# Reshaping a nanobody interface with spore protein SP21

The target is SP21, a bacterial spore protein, and the sequence used here may represent a single domain of it. The site centres on a β-strand that offers backbone hydrogen bonds, with nonpolar and acidic side chains on and around it.

Target sequence: MRYRRLTYTYTVTTSLPPWETFARPSVPPTHAWRPDADVFETREAYTVIVDLAGVTEDEVELLLYPNALVVQGARRPPRQEADGVYHVAGIRYGPFRLEVGFASAVVAERVTAHLERGMLRIELPKVGGAR

Starting nanobody (VHH) sequence: QVQLVESGGGLVQPGGSLRLSCAASGISGYKYSGGWYRQAPGKQRELVARSTSRGILNYADSVKGRFTISRDNDKSTVYLQMNSLKPEDTAVYYCNIRIRLSGLGLYEDSWGQGTQVTVSS

Co-folded model of the target and the binder:
């Protein structure tokens, strides 16, 4: 007996195409914090700037998709003496994840990224430059 | 530019075996990791098995001892051998290939279209 696939029709449905669901970035960890970020766009490229103070290059991972960027990693808390107590613990630590979608597709092999003084800057050229 | 071709899914009886293949093109000259994920209706996608670029293997607890991931670097192909299949293994299985593009942990992440595996008597 053959299991039938979900059928996508054009004539009466307003549902999203099945393939669009599979193109989305992975589901984030349930407790990941979201870094602050800016997204800037010109005709030729996107620039994404992410505040990752205290994060080193080996603690961040950038995942590229045609129309999306995922920035993920972990910010490690400082080690403390066992007999101490925090009076204020306001800094977010542990896993982080930021997802950014783009209307125009990007050229993965031309993307560049630099982490300097805790600010991650990512340049993402668009496919076709002007489109 | 990475293109993935998945094969090997289908209908099988409990206790049976299937071998999934994921052939990748456009990855020549890159180090890559490859893996298999699955998603059953109404559930979140979950990792099944992954082979890192350094050859480290990771398996979901639910498949350890039954499933084996392997790869043929000459053919840029990742395989999942699935033995002792159970009805709970019924899902759409997705190949994932992740290549390292440049210095700072920058990867291109690519997903296959999925292949149905159905385990039923």
């Amino acid at each position: 007996m053959r299991y039938r696939r979900l059928t996508y029709t054009y004539t009466v449905t307003t549902s999203l195409p099945p393939w669009e669901t599979f193109a989305r970035p992975s589901v984030p960890p349930t407790h990941a914090w979201r870094p602050d970020a800016d997204v800037f766009e010109t005709r030729e490229a996107y620039t994404v700037i992410v505040d990752l103070a205290g994060v080193t290059e080996d603690e961040v991972e950038l995942l590229l998709y045609p129309n999306a960027l995922v920035v993920q990693g972990a910010r490690r808390p400082p080690r403390q003496e066992a007999d101490g107590v925090y009076h204020v613990a306001g800094i977010r630590y542990g896993p982080f994840r930021l997802e950014v979608g783009f209307a125009s597709a990007v050229v993965a092999e031309r993307v560049t990224a630099h982490l300097e003084r805790g600010m991650l800057r990512i340049e993402l050229p668009k496919v076709g430059g002007a489109r | 530019q990475v293109q993935l071709v998945e094969s090997g899914g289908g209908l099988v009886q409990p206790g049976g075996s299937l071998r999934l293949s994921c052939a990748a093109s456009g990855i020549s000259g890159y180090k890559y990791s490859g893996g298999w994920y699955r998603q059953a209706p109404g559930k979140q996608r979950e990792l099944v098995a992954r082979s890192t670029s350094r050859g480290i293997l990771n398996y979901a607890d639910s498949v350890k001892g039954r499933f084996t991931i392997s790869r043929d670097n000459d053919k840029s192909t990742v395989y999942l051998q699935m033995n002792s299949l159970k009805p709970e293994d019924t899902a759409v299985y997705y190949c994932n290939i992740r290549i390292r593009l440049s210095g700072l942990g920058l990867y291109e992440d690519s997903w296959g279209q999925g292949t149905q595996v159905t385990v039923s008597s």

Residues are numbered sequentially along each chain, not by an antibody scheme. All complexes here are computer models, and the outcomes drawn from them are predictions, not measurements.

The binder starts by engaging the target through its CDR3 loop, where Gly105, Tyr107 and Asp109 pair with the backbone of target Leu62 and Leu64. Each design is made from, and compared with, the best one so far, called the template.

## Design 1: G105Y+L106K

Binder Gly105 hydrogen-bonds to the backbone of target Leu62, while its neighbour Leu106 rests against target Leu62, Leu64 and Val111. With tyrosine and lysine in their places, the modelled interface deteriorates sharply. No reliable pose emerges. A charge on this nonpolar patch is a plausible cause, though the bulky tyrosine may contribute.

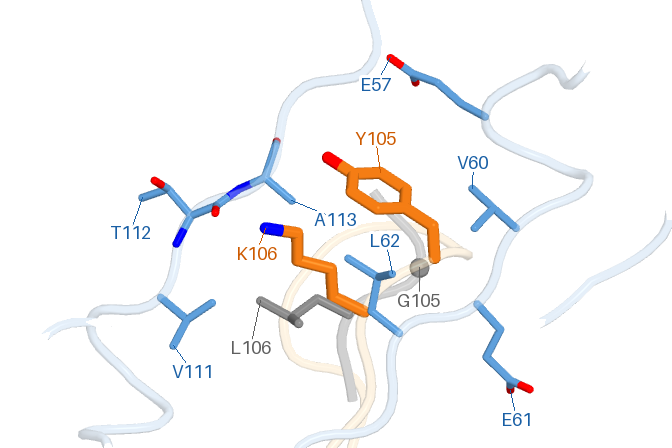
G105Y+L106K laid onto the template's pose, with old side chains in gray, new ones in orange and target residues, including Leu62 and Val111, in blue. Throughout, dashed lines are the polar contacts of just the one model drawn; the text counts only contacts that most of the models share.

## Design 2: G105Y+L106E

Tyrosine again replaces the backbone-pairing Gly105, and glutamate now replaces Leu106 on the nonpolar patch. This is a far poorer predicted binder, also without a dependable pose. Since both charges fare alike, the likely trouble is the lost leucine, the shared tyrosine or both.

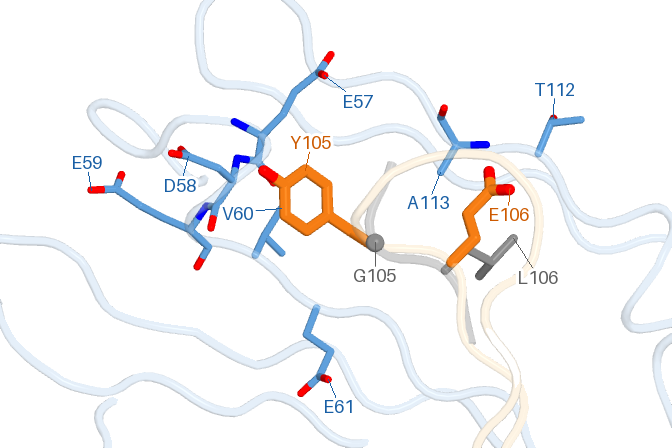
G105Y+L106E laid onto the template's pose near target Glu57, Val60 and Glu61.

## Design 3: Y30R+S102G

Neither binder Tyr30, in CDR1, nor Ser102, in CDR3, has a consistent partner on the target. When they become arginine and glycine, the modelled interface improves, and this design becomes the template.

The new residues make no lasting contact either, so direct contacts do not explain the gain. The pose does shift, and binder Leu104 now reaches target Val60, Ala113 and His114. Glycine may let the loop settle differently, and arginine may suit the acidic surroundings.

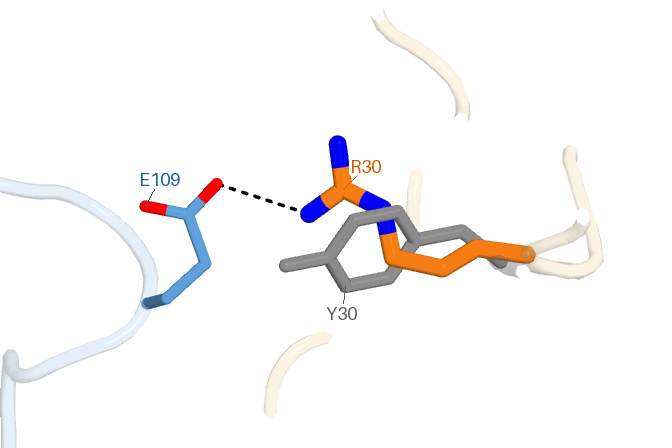
Y30R near target Glu109, with the old binder laid onto the new pose.

## Design 4: L104W+E108V

Binder Leu104 nestles among target Glu57, Val60, Ala113, His114 and Leu115, and binder Glu108 lies against target Ala108. Substituting tryptophan and valine gives a poorer predicted binder.

Trp104 trades target His114 for Leu120, while Val108 only grazes target Leu64 and Ala108. Binder Leu106 regains contact with target Leu64, but that does not compensate. The large ring may fit less well than leucine, or valine may be too short.

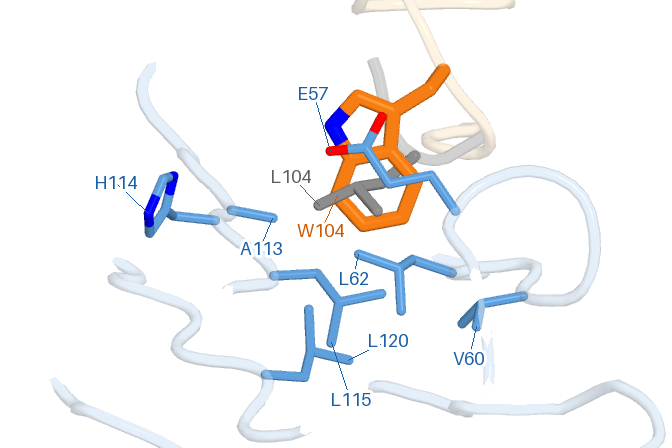
L104W among target Glu57, Val60, Ala113, Leu115 and Leu120.

## Design 5: L101M+Y107Q

Binder Leu101 touches target Ala108, and Tyr107 lays its ring over target Glu61 and Leu63. With methionine and glutamine there, the modelled interface deteriorates.

Met101 extends to target Glu109. Gln107 keeps the backbone pairing and hydrogen-bonds to target Glu61, but lacks the ring's packing. The pose moves, parting binder Leu104 from target Val60 and binder Glu108 from target Ala108. An added hydrogen bond may not repay the loss of a broad aromatic surface.

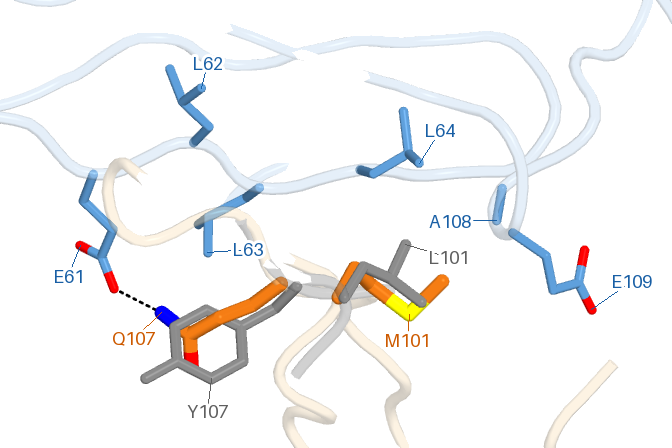
L101M+Y107Q with target Glu61, Leu63, Ala108 and Glu109.

## Design 6: L106R+Y107R

Two arginines replace binder Leu106, which contacts target Leu62 and Val111, and Tyr107, which covers target Glu61 and Leu63. Predicted binding is much poorer, and the binder cannot be placed with confidence. Burying charged groups is costly, which probably outweighs any attraction to target Glu61.

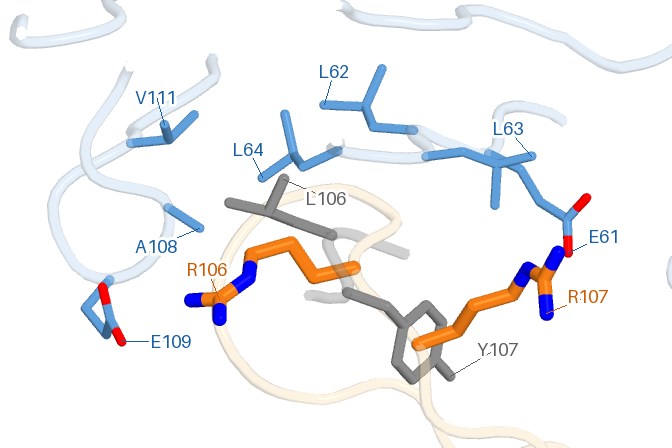
L106R+Y107R with target Glu61, Leu62, Leu63 and Val111.

## Design 7: Y107L+D109Y

Leucine replaces binder Tyr107 on the target strand. Tyrosine replaces binder Asp109, which lies against target Tyr65 and hydrogen-bonds to it. The modelled interface deteriorates severely, leaving no trustworthy pose. Leucine may cover the strand less well than a ring, and a large aromatic at 109 may disrupt the polar contact.

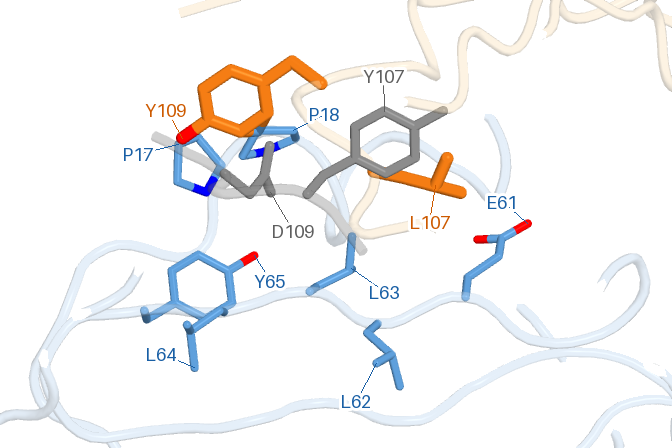
Y107L+D109Y beside the target strand from Glu61 to Tyr65.

## Design 8: G105R+D109E

Binder Gly105, which offers only its backbone bond to target Leu62, becomes arginine. Binder Asp109, the partner of target Leu64 and Tyr65, lengthens to glutamate. The result is a better predicted binder and the new template, carrying Y30R+S102G forward as well.

Arg105 keeps the backbone bond, lies along target Asp58 and Glu61, and hydrogen-bonds to the backbone of target Asp58 and Val60. Binder Glu109 reproduces the aspartate's contacts, while Leu104 loses target Val60 and Leu115. A long, positive hydrogen-bond donor suits this acidic stretch, so arginine is the likelier source of the gain, although neither substitution is tested alone.

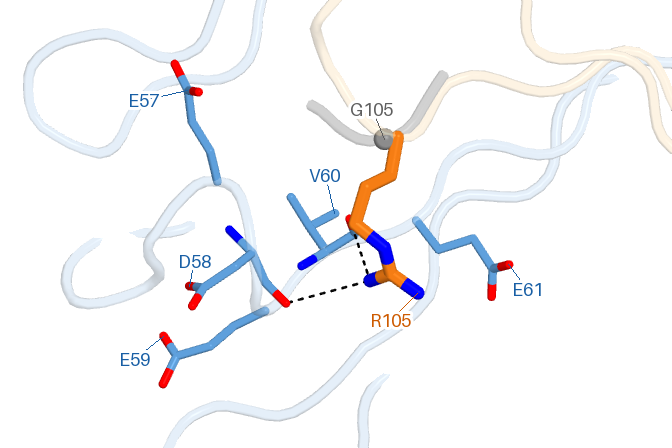
G105R beside target Asp58, Val60 and Glu61.

## Design 9: R30K+L104H

In this template, binder Arg30 forms a salt bridge with target Glu109, and Leu104 contacts target Glu57, Ala113 and His114. Changing them to lysine and histidine makes the modelled interface deteriorate.

Lys30 only brushes target Glu109, His104 retains just target Ala113, and binder Arg105 loses its bond to target Asp58. Lysine's shorter reach and histidine's polarity could both be responsible.

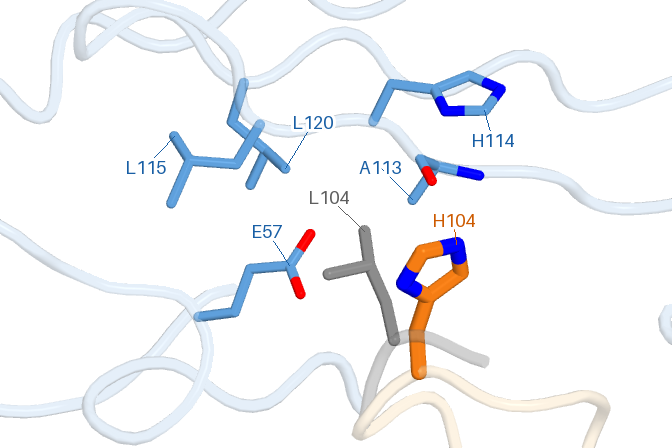
L104H with target Glu57, Ala113 and His114.

## Design 10: L101I+L104W

Isoleucine replaces binder Leu101 beside target Ala108, and tryptophan replaces Leu104 beside target Glu57, Ala113 and His114. A far poorer predicted binder results.

Ile101 still meets target Ala108. Trp104 leaves target His114 and adds Val60 and Leu120, and binder framework residue Gln44 now touches target Val27. These contacts do not explain so large a loss, though both substitutions change side-chain shape and may strain the loop's fit.

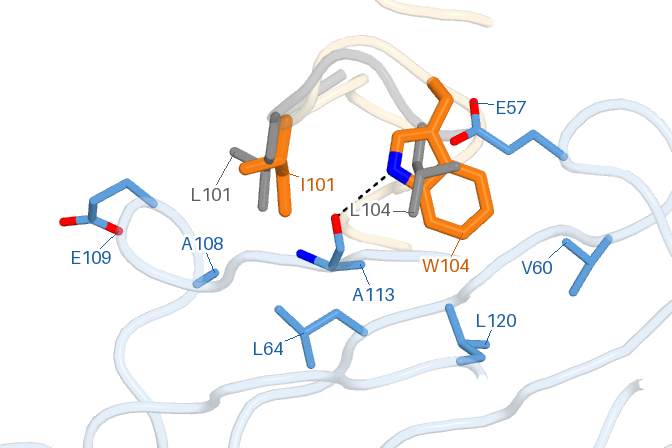
L101I+L104W with target Val60, Ala108, Ala113 and Leu120.

## Design 11: R105K+E108Q

Binder Arg105, which engages target Asp58, Val60 and Glu61, becomes lysine. Binder Glu108, which touches target Ala108 close to the like-charged target Glu109, becomes glutamine. Predicted binding is essentially unchanged, and the template stays.

Lys105 preserves the arginine's contacts except the bond to target Val60. Gln108 still meets target Ala108, without the charge repulsion. Either both substitutions are nearly neutral, or a loss and a gain cancel.

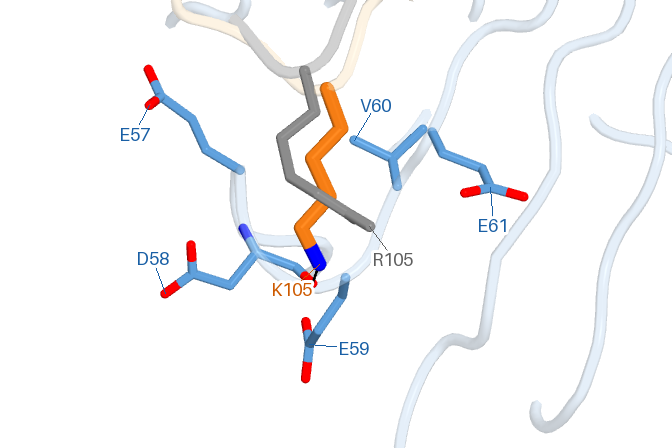
R105K beside target Asp58, Val60 and Glu61.

## Design 12: R105E+L106V

Glutamate reverses the charge of binder Arg105 beside target Asp58 and Glu61, and valine shortens Leu106 against target Leu62 and Val111. The modelled interface deteriorates greatly.

Glu105 keeps the backbone pairing and touches target Glu61, but the bonds to target Asp58 and Val60 vanish. Val106 contacts target Leu62 and Leu64 and no longer reaches Val111. Repulsion from the acidic stretch is a likely cause, perhaps compounded by the shorter side chain at 106.

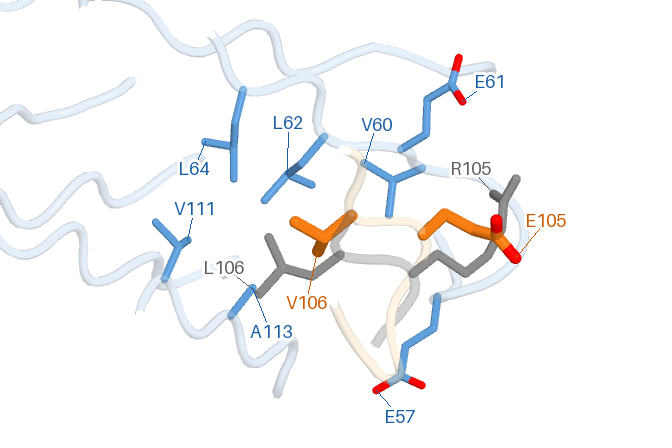
R105E+L106V with target Glu61, Leu62, Leu64 and Val111.

## Design 13: R98S+L101K

Binder Arg98, in CDR3, forms a salt bridge with target Glu61 and leans on target Leu63, while Leu101 meets target Ala108. Serine and lysine at these positions yield a much poorer predicted binder.

The pose changes, with Ser98 only skimming target Arg24 and Lys101 scarcely reaching target Ala108 and Glu109. Binder Glu109 gains contact with target Leu63 but loses its hydrogen bond to Tyr65. The missing salt bridge probably matters, and lysine forms no replacement.

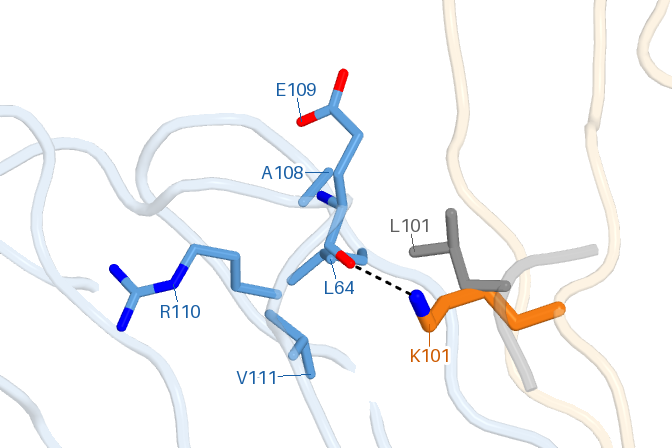
L101K near target Leu64, Ala108 and Glu109.

## Design 14: L104K+L106S

Lysine replaces binder Leu104 by target Glu57, Ala113 and His114, and serine replaces Leu106 over target Leu62 and Val111. The modelled interface deteriorates.

Lys104 makes a salt bridge with target Glu57 but leaves its other partners, and Ser106 hardly meets target Leu62. In the shifted pose, binder Leu101 gains target Leu64, and Arg105 rests on target Val60 in place of Glu61. The new ion pair apparently cannot make up for the lost nonpolar contact.

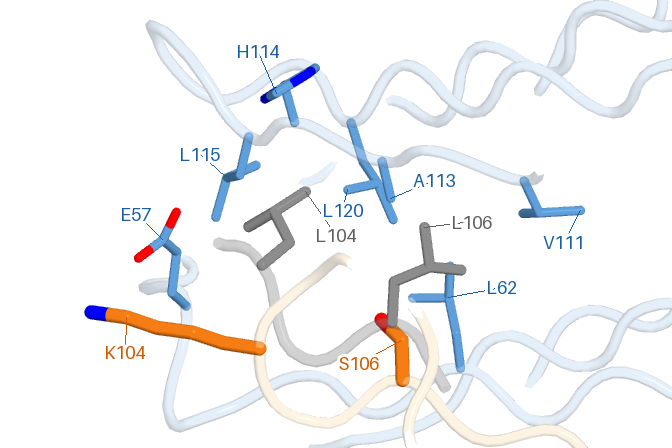
L104K+L106S with target Glu57, Leu62, Val111 and Ala113.

## Design 15: L104N+E108V

Binder Leu104, between target Glu57, Ala113 and His114, becomes the similarly sized but polar asparagine. Binder Glu108, next to target Ala108, becomes valine. This is a poorer predicted binder.

Asn104 exchanges its packing for a hydrogen bond to the backbone of target Ala113, and Val108 again makes only glancing contact. Binder Leu106 and Glu109 gain target Leu64 and Leu63 respectively, but Arg105 loses its bond to target Asp58. Looser packing at either substituted position could explain the decline.

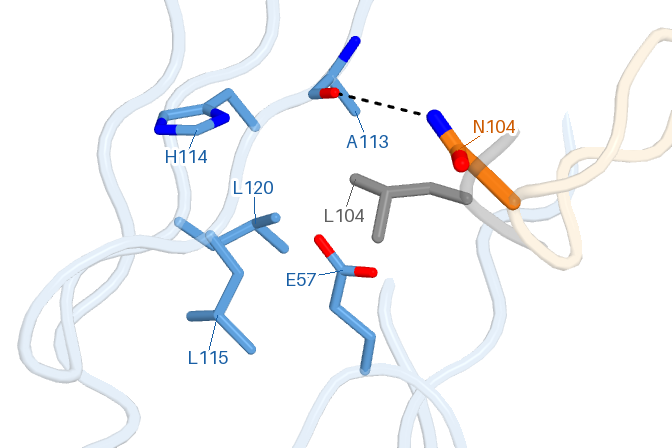
L104N with target Glu57, Ala113 and His114.

## Design 16: R98N+L101F

Asparagine replaces binder Arg98, the salt-bridge partner of target Glu61, and phenylalanine replaces Leu101 at target Ala108. The modelled interface deteriorates steeply.

Phe101 touches both target Leu64 and Ala108, but Asn98 finds no stable partner. The binder shifts, and Arg105 loses its bond to target Val60. Both designs lacking Arg98 fare very badly, which suggests an anchoring role, although both also alter Leu101.

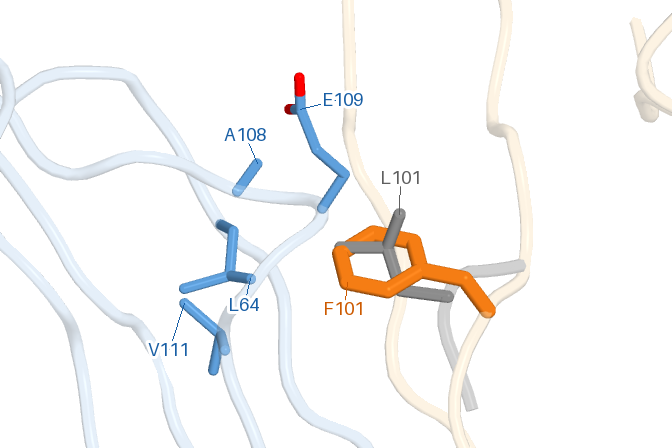
L101F near target Leu64, Ala108 and Val111.

## What the predictions favor

The best design overall is design 8, carrying Y30R+S102G+G105R+D109E. It is a far better predicted binder than the starting nanobody, and its interface is modelled with moderate confidence.

Final sequence: QVQLVESGGGLVQPGGSLRLSCAASGISGRKYSGGWYRQAPGKQRELVARSTSRGILNYADSVKGRFTISRDNDKSTVYLQMNSLKPEDTAVYYCNIRIRLGGLRLYEESWGQGTQVTVSS

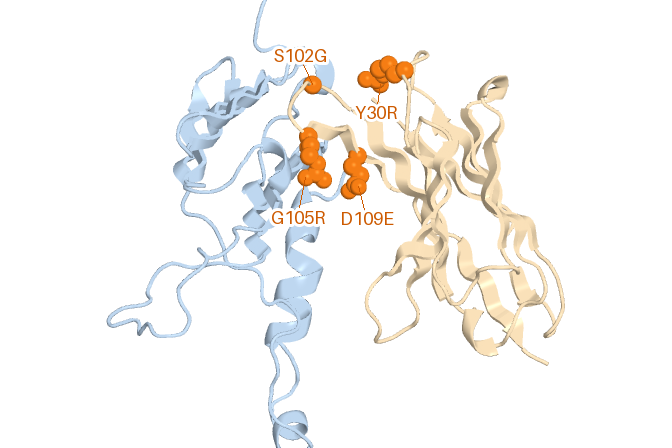
The final complex, with the target in pale blue, the binder in pale orange and the side chains that differ from the start as orange spheres.

The predictions favor a CDR3 that pairs with the backbone of target Leu62 and Leu64 through binder positions 105, 107 and 109. Because substitutions come in pairs, the side-chain preferences at single positions are inferences. For packing, the models prefer leucine at binder positions 101, 104 and 106, and tyrosine at 107 over target Leu63.

Around that core, they favor positive side chains facing the target's acids: binder Arg98 at target Glu61, arginine or perhaps lysine at 105 by target Asp58, and binder Arg30 near target Glu109. Aspartate or glutamate at binder position 109 keeps the hydrogen bond to target Tyr65, and binder position 108 appears to accept glutamate or glutamine.

The changes to avoid are charged or smaller residues at binder position 106, bulky or polar ones at 104, an acid at 105, and loss of Arg98 or the Tyr107 ring. In these models, a new polar contact accompanies improvement when it is added beside the nonpolar core, but not when it replaces one of the core's side chains.